# Changing a minibinder against a MORN repeat protein

The target is a MORN repeat protein from Actinomycetes.

Target sequence: MDDPEADATGPDGLMYYRGELFTGEMVELYDDGTLFTLTTYVDGMEDGPSQGFYADGTPQSDGRAARNRAIGEWREWYPDGTVKQIDVYDDTGRLRARRKWDAAGTLIQDVTQ

Starting binder sequence: MKKKKLILRVLGSELSDPPYIGEPITIPKINKDGTESTIKATVLKVEFDEDDNYIETEVEEDN

Structure prediction before any mutation:
Amino acid sequence: MDDPEADATGPDGLMYYRGELFTGEMVELYDDGTLFTLTTYVDGMEDGPSQGFYADGTPQSDGRAARNRAIGEWREWYPDGTVKQIDVYDDTGRLRARRKWDAAGTLIQDVTQ
Amino acid sequence: MKKKKLILRVLGSELSDPPYIGEPITIPKINKDGTESTIKATVLKVEFDEDDNYIETEVEEDN
């Protein structure tokens, strides 16, 4: 029996709904009922768009997943709408680049793999 | 005490029966570390989103 090596694709969670692996969207709300997150699932795994919001409705995060793995560009913003972080993942979920800014807009991290 | 609310959007074609108000809902999931967590909730509201053929089910956690 093979023992898989640890990698960027380690164990992933599965979500069920009414006894079945969940396919659909899960919306989490702030206490006041405003949109907090929208997460897309296929067969119990995150797959598709993923978005997060501050309580005033401005974007907090945006990205996509495939089979519980982040893919492509993932972006985060400060509450004033300035960019906070951009991560770039390859199609297997490995992080290939990260840029981070502080709240004043100064680049504080810029790494590529 | 405040109870957390969630909305589950499912394509109408993915459900054999719509959920009903008052239905107890258990949403187990397997976390990345291999542990299981469970959301127990009660259906408060069921709406059909005709624009994209989704059933929207609002649930409130039982805490």

Every structure and outcome here is computed, so the verdicts reflect predictions rather than measured affinities.

## Trial 1: I30Y

The change I30Y, in the binder's second strand, is predicted to impair binding. I30 forms backbone hydrogen bonds with target G13 and L14, while the tyrosine variant has no reliable placement. Tyrosine has the same backbone groups, so its bulky ring may be the obstacle. The starting binder remains the working design.

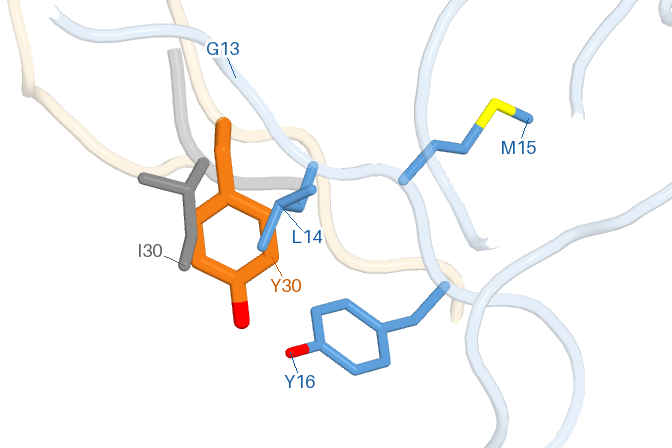
I30Y laid onto the earlier pose near target G13, L14, M15 and Y16, with the old side chain gray, the new one orange and target residues blue. Dashes in these pictures mark polar contacts in a single prediction; some don't hold up in repeat predictions, and the text doesn't count them.

## Trial 2: L8S

With L8S, in the first strand, predicted affinity falls sharply. The leucine rests against target Y17, F22 and M26, and with serine the binder finds no dependable position. A small polar side chain probably leaves this hydrophobic patch poorly covered. L8 stays.

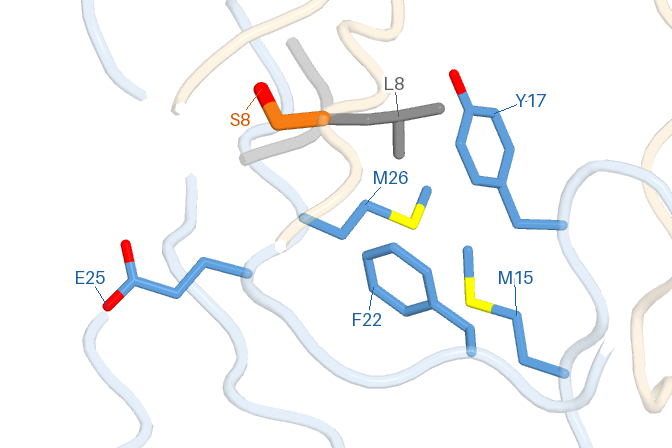
L8S laid onto the earlier pose, with target Y17, F22 and M26.

## Trial 3: R9K, P19L and E23D

Together, R9K, P19L and E23D make a poorer predicted binder and are dropped. Binder R9 pairs backbones with target E25 and forms a salt bridge to it. Binder E23 bridges to target R18, and the loop residue P19 only grazes target Y17 and R18. The variant's placement is uncertain. Both charges survive with shorter reach, which might strain the bridges, but the three effects cannot be separated.

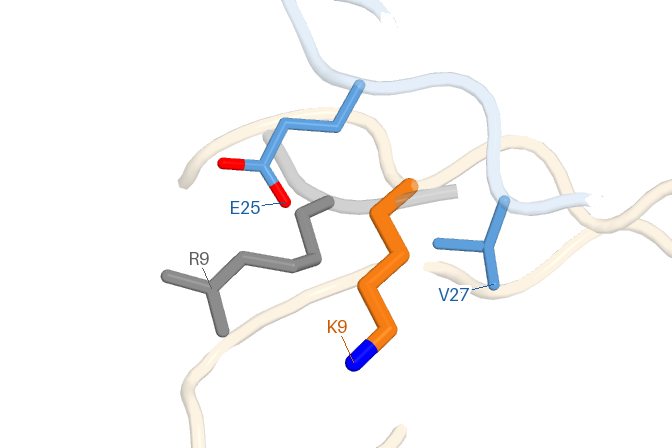
R9K beside target E25 and V27.

## Trial 4: I7T and L15K

Combining I7T with L15K leaves predicted affinity about the same. In the first strand, T7 keeps the backbone bond to target V27 but loses isoleucine's packing against V27 and L29. Binder position 15 goes from brushing target R18 to having no steady contact.

The binder also shifts. Its E23 loses the bridge to target R18, while its K4 gains one to target E28 and its L8 reaches target M15. These gains and losses may cancel. Neither change is kept.

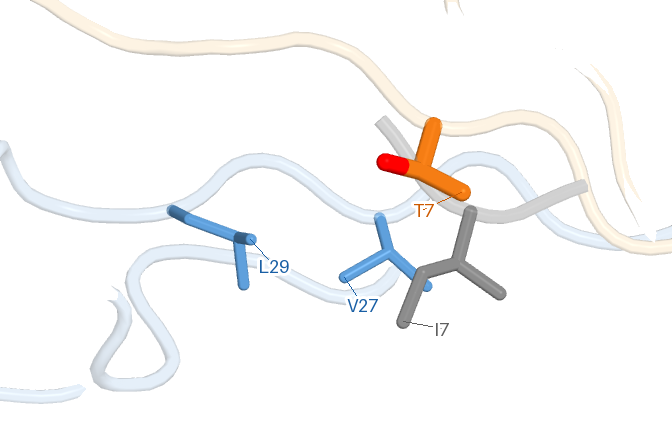
I7T beside target V27 and L29.

## Trial 5: I7W

I7W is predicted to impair binding severely. Isoleucine lies against target V27 and L29, whereas the tryptophan variant cannot be placed with confidence. Since threonine keeps the backbone pairing here, the likely problem is a ring too large to fit between closely paired strands. I7 stays.

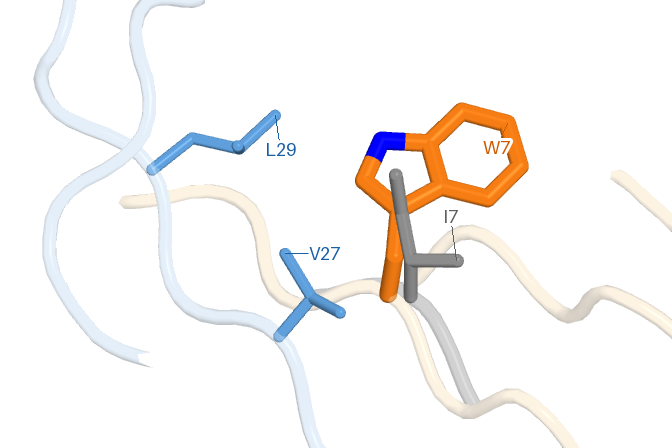
I7W with target V27 and L29.

## Trial 6: E23K

Reversing a second-strand charge with E23K gives a much poorer predicted binder. The glutamate forms a salt bridge with target R18, and the lysine variant has no settled pose. Trial 4 tolerates losing that bridge, so repulsion between lysine and arginine may add to the damage here. The change is discarded.

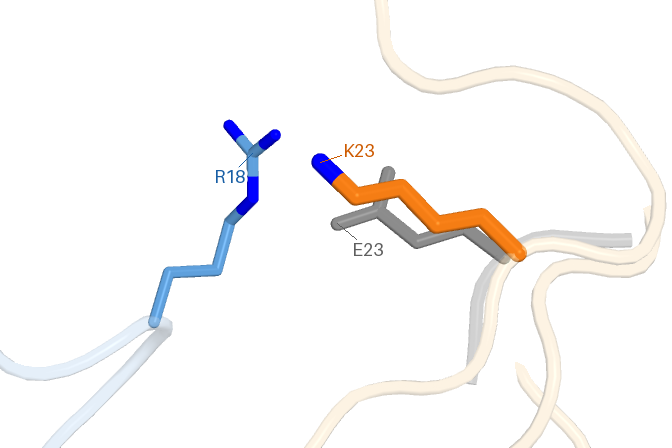
E23K laid onto the earlier pose beside target R18.

## Trial 7: P28K

Predicted affinity rises sharply with P28K, in the second strand. Lysine keeps the backbone bond to target Y16, though not proline's packing against it. Nearby, binder T26 gains a backbone bond to target R18, and binder P19 settles against that arginine. Binder L6, V10 and I27 lose packing on target M26, Y17 and M15, respectively.

Proline lacks a backbone NH and restricts strand geometry, so removing it plausibly allows longer, more regular pairing with the target. This variant becomes the working design.

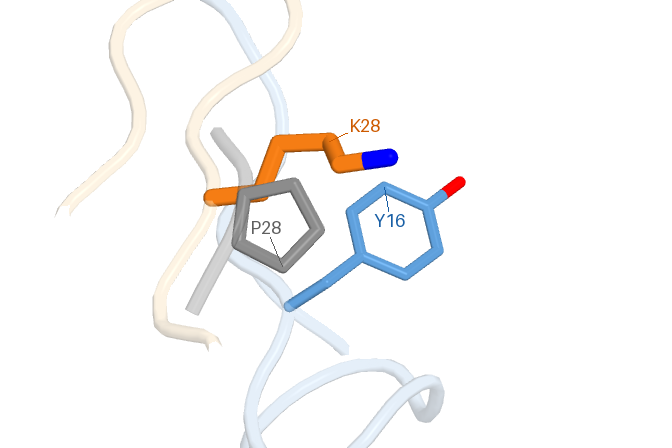
P28K beside target Y16.

## Trial 8: L6E and I30M

The pair L6E and I30M is predicted to impair binding greatly. Binder L6, in the first strand, packs against target E28. Its replacement touches target M26 but brings a negative charge close to E28. Meanwhile, M30 lies against target P11 and G13, giving up isoleucine's backbone bond to L14 and packing on Y16.

Charge repulsion and lost strand pairing could both contribute, and new contacts near target Y17 and T23 evidently do not compensate. Both changes are dropped.

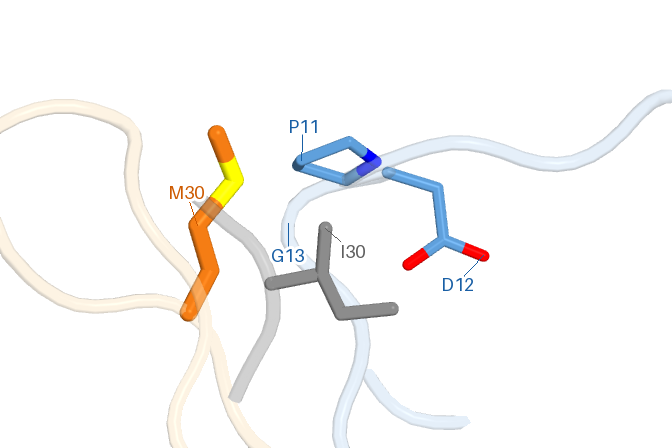
I30M near target P11, D12 and G13, with the old binder laid onto the new pose.

## Trial 9: L6Y, D17S and S37R

L6Y, D17S and S37R together are predicted to improve binding. Y6 spans target M26 and E28, where leucine reached only E28. In the binder's loop, S17 keeps the backbone's hydrogen bond to target R18 and adds another bond to it. Position 37, in the third strand, has no steady target contact before or after.

Elsewhere, binder I27 gains packing on target M26, while binder R9 loses packing on target E25. The broader ring and extra hydrogen bond are plausible contributors, though neither is tested alone. All three changes enter the working design.

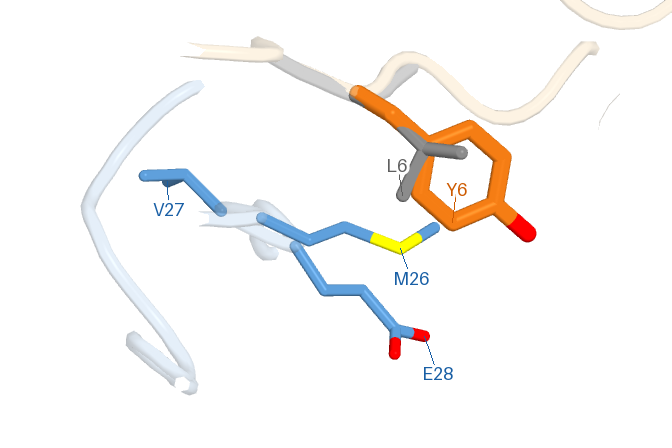
L6Y with target M26, V27 and E28.

## Trial 10: V10A and K28A

Two alanines, V10A and K28A, yield a better predicted binder. A10 only skims target F22, T23 and G24, where valine packed on F22. A28 retains the backbone bond to target Y16 but sheds the packing that lysine makes there in the working design.

Binder L15 now rests on target Y17, and binder K29 on target G13. Smaller side chains may let the surrounding chain settle closer, although the contacts do not show which alanine helps. Both are carried forward.

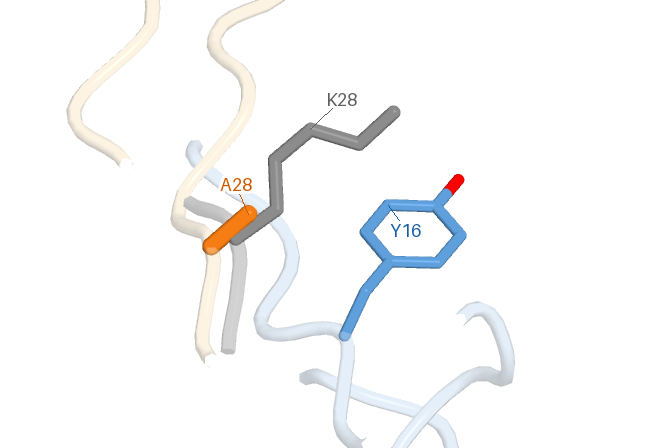
K28A beside target Y16.

## Trial 11: P18Q and K32H

Predicted binding barely moves with the loop changes P18Q and K32H. Binder P18's backbone hydrogen bond to target R18 fades to a glancing contact. H32 hydrogen-bonds to target D12, replacing lysine's salt bridge and packing, and binder K2 picks up target D31. The loops appear to tolerate this exchange, but the working design is unchanged.

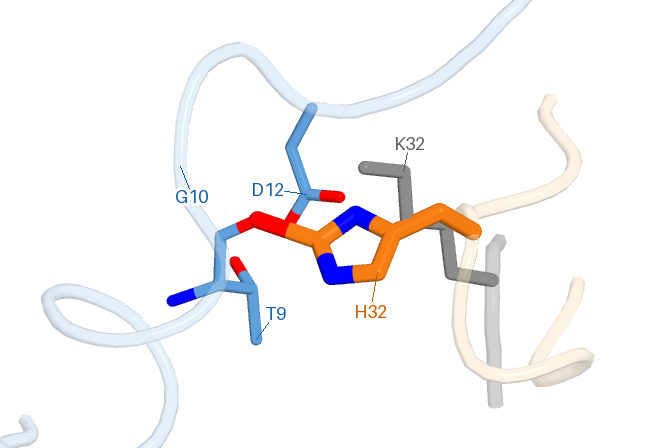
K32H near target T9, G10 and D12.

## Trial 12: A10K, A28L and I30M

Predicted affinity falls steeply when A10K, A28L and I30M are combined. K10 has only slight contact with target T23 and G24. L28 keeps its backbone bond and adds packing on target Y16, while M30 preserves isoleucine's contacts with target L14 and Y16.

Those local contacts do not explain the fall. Despite some gains elsewhere, the binder's loop loosens: E14 leaves target T23, L15 leaves target Y17, and S17 loses a hydrogen bond to target R18. The larger residues may unsettle that loop, and the set is rejected.

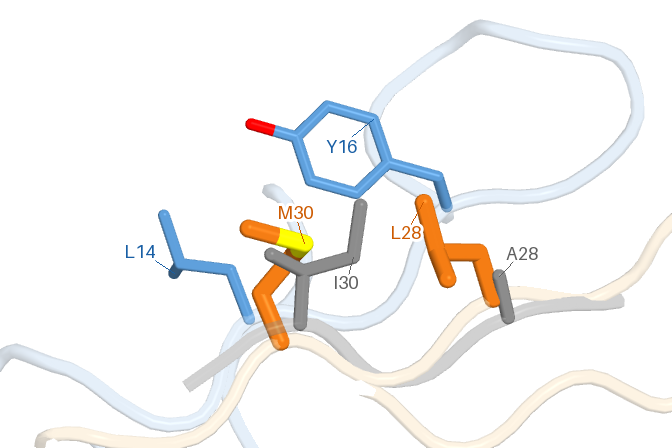
I30M and A28L with target L14 and Y16.

## Trial 13: K32L

K32L has little effect on predicted affinity. Leucine still packs against target D12 but cannot form lysine's salt bridge. That bridge therefore seems dispensable, perhaps because water competes well for charges on loops. The working design keeps K32.

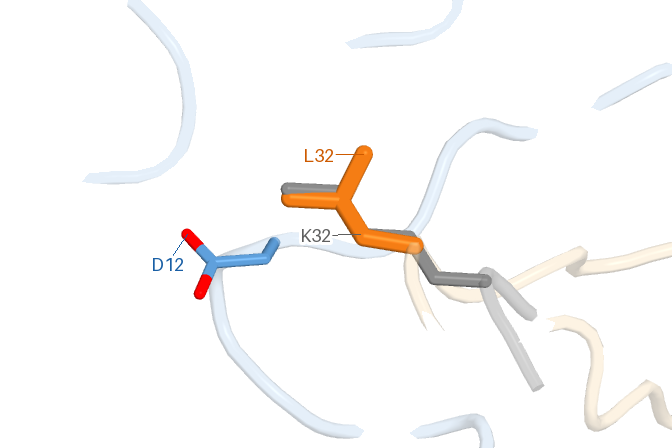
K32L beside target D12.

## Trial 14: L15F

The loop change L15F makes a poorer predicted binder. Leucine packs on target Y17, while phenylalanine makes only faint contact with target Y17 and R18. Binder K2 gains a contact with target D31, but the rigid ring may fit this loop less well than an aliphatic chain. L15 stays.

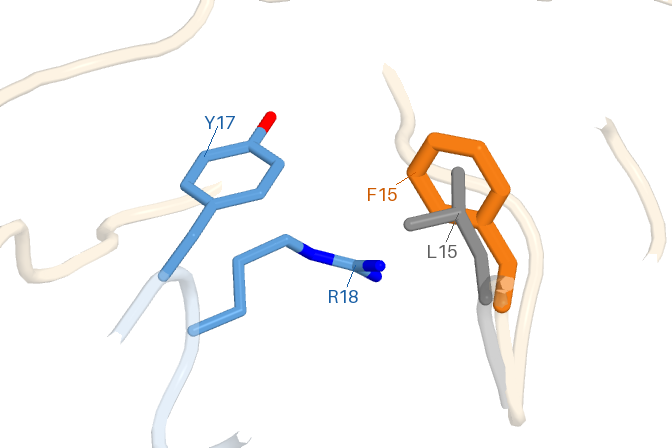
L15F near target Y17 and R18.

## Trial 15: L8M, A10S and L15M

With L8M, A10S and L15M, predicted binding holds roughly steady. M8 covers target Y17, F22 and M26 as leucine does, suggesting that a similarly sized hydrophobic residue suffices. S10, like alanine, only skims target F22, T23 and G24.

M15 in the binder gives up the packing on target Y17, and binder E14 and S17 lose contacts as they do in trial 12. Those losses alone thus seem insufficient to explain the earlier declines. None of these changes is adopted.

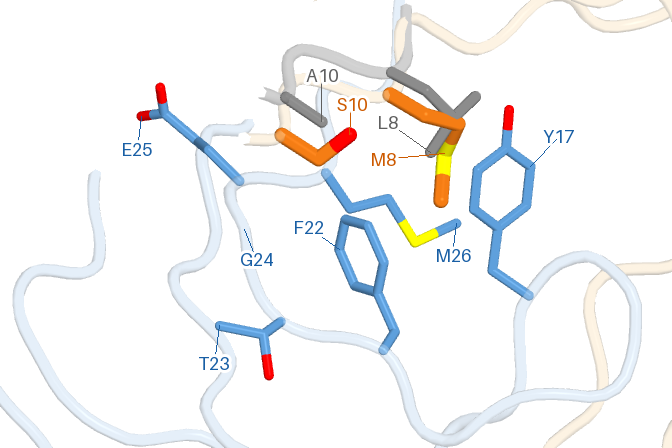
L8M and A10S with target Y17, F22, T23, G24, E25 and M26.

## Trial 16: L8Y, E23W and I25Q

L8Y, E23W and I25Q together produce a far poorer predicted binder, in a different pose. Binder position 8 moves from target Y17, F22 and M26 to V27, L29 and L35. Binder positions 23 and 25 both abandon target R18: W23 lies on target G24, E25 and T40, and Q25 hydrogen-bonds to target E25 and packs against it and V27.

Altering the hydrophobic anchor and two partners of R18 at once probably undermines the original fit. The changes are discarded.

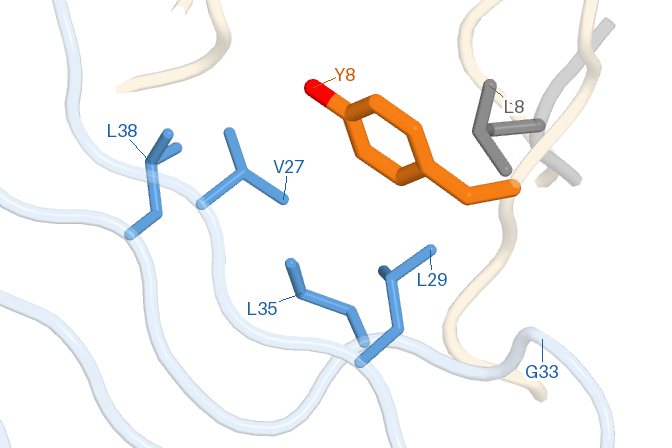
L8Y near target V27, L29 and L35, with the old binder laid onto the new pose.

## Trial 17: I30V and K32R

The substitutions I30V and K32R leave predicted affinity essentially unchanged. Valine, branched like isoleucine and well suited to strands, preserves the backbone bond to target L14 and packing on Y16. R32 merely brushes target P11 and D12, again suggesting that the salt bridge is optional. Neither change is carried forward.

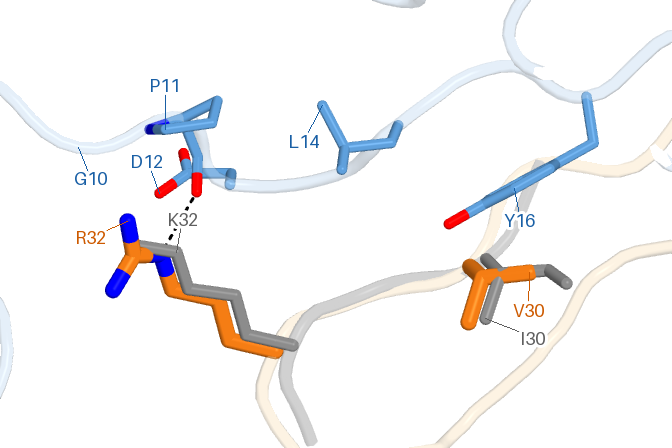
I30V and K32R with target P11, D12, L14 and Y16.

## What the predictions favor

The best design comes from trial 10 and carries L6Y, V10A, D17S, P28A and S37R relative to the start. It is a far better predicted binder, with a confidently modelled interface.

Final binder sequence: MKKKKYILRALGSELSSPPYIGEPITIAKINKDGTERTIKATVLKVEFDEDDNYIETEVEEDN

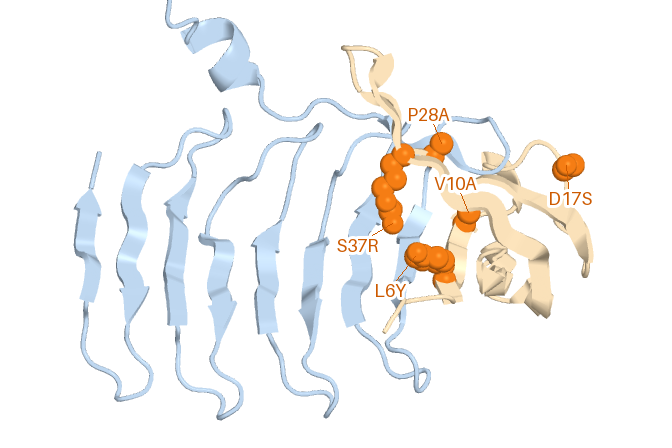
The final complex, with the target pale blue, the binder pale orange and side chains that differ from the start as orange spheres.

The predictions favor two binder strands pairing with the target's backbone. Binder positions 5, 7 and 9 meet target L29, V27 and E25, while binder 26, 28 and 30 meet target R18, Y16 and L14. Proline at 28 is best avoided. Positions 7 and 30 suit compact, branched side chains, and the large rings tried there fare poorly.

Binder position 8 needs a medium hydrophobic residue, leucine or methionine, over target Y17, F22 and M26. Around target R18, the favored arrangement has glutamate at binder 23, isoleucine at 25 and serine at 17, with lysine at 23 strongly disfavored. Arginine at binder 9 complements target E25.

Tyrosine at binder 6 and alanines at 10 and 28 are favored, though only tested in combinations. Similarly qualified evidence argues against glutamate at 6, near target E28, and methionine at 30. In the binder's loops, position 15 prefers leucine to phenylalanine, while position 32 accepts varied side chains with little predicted effect on binding.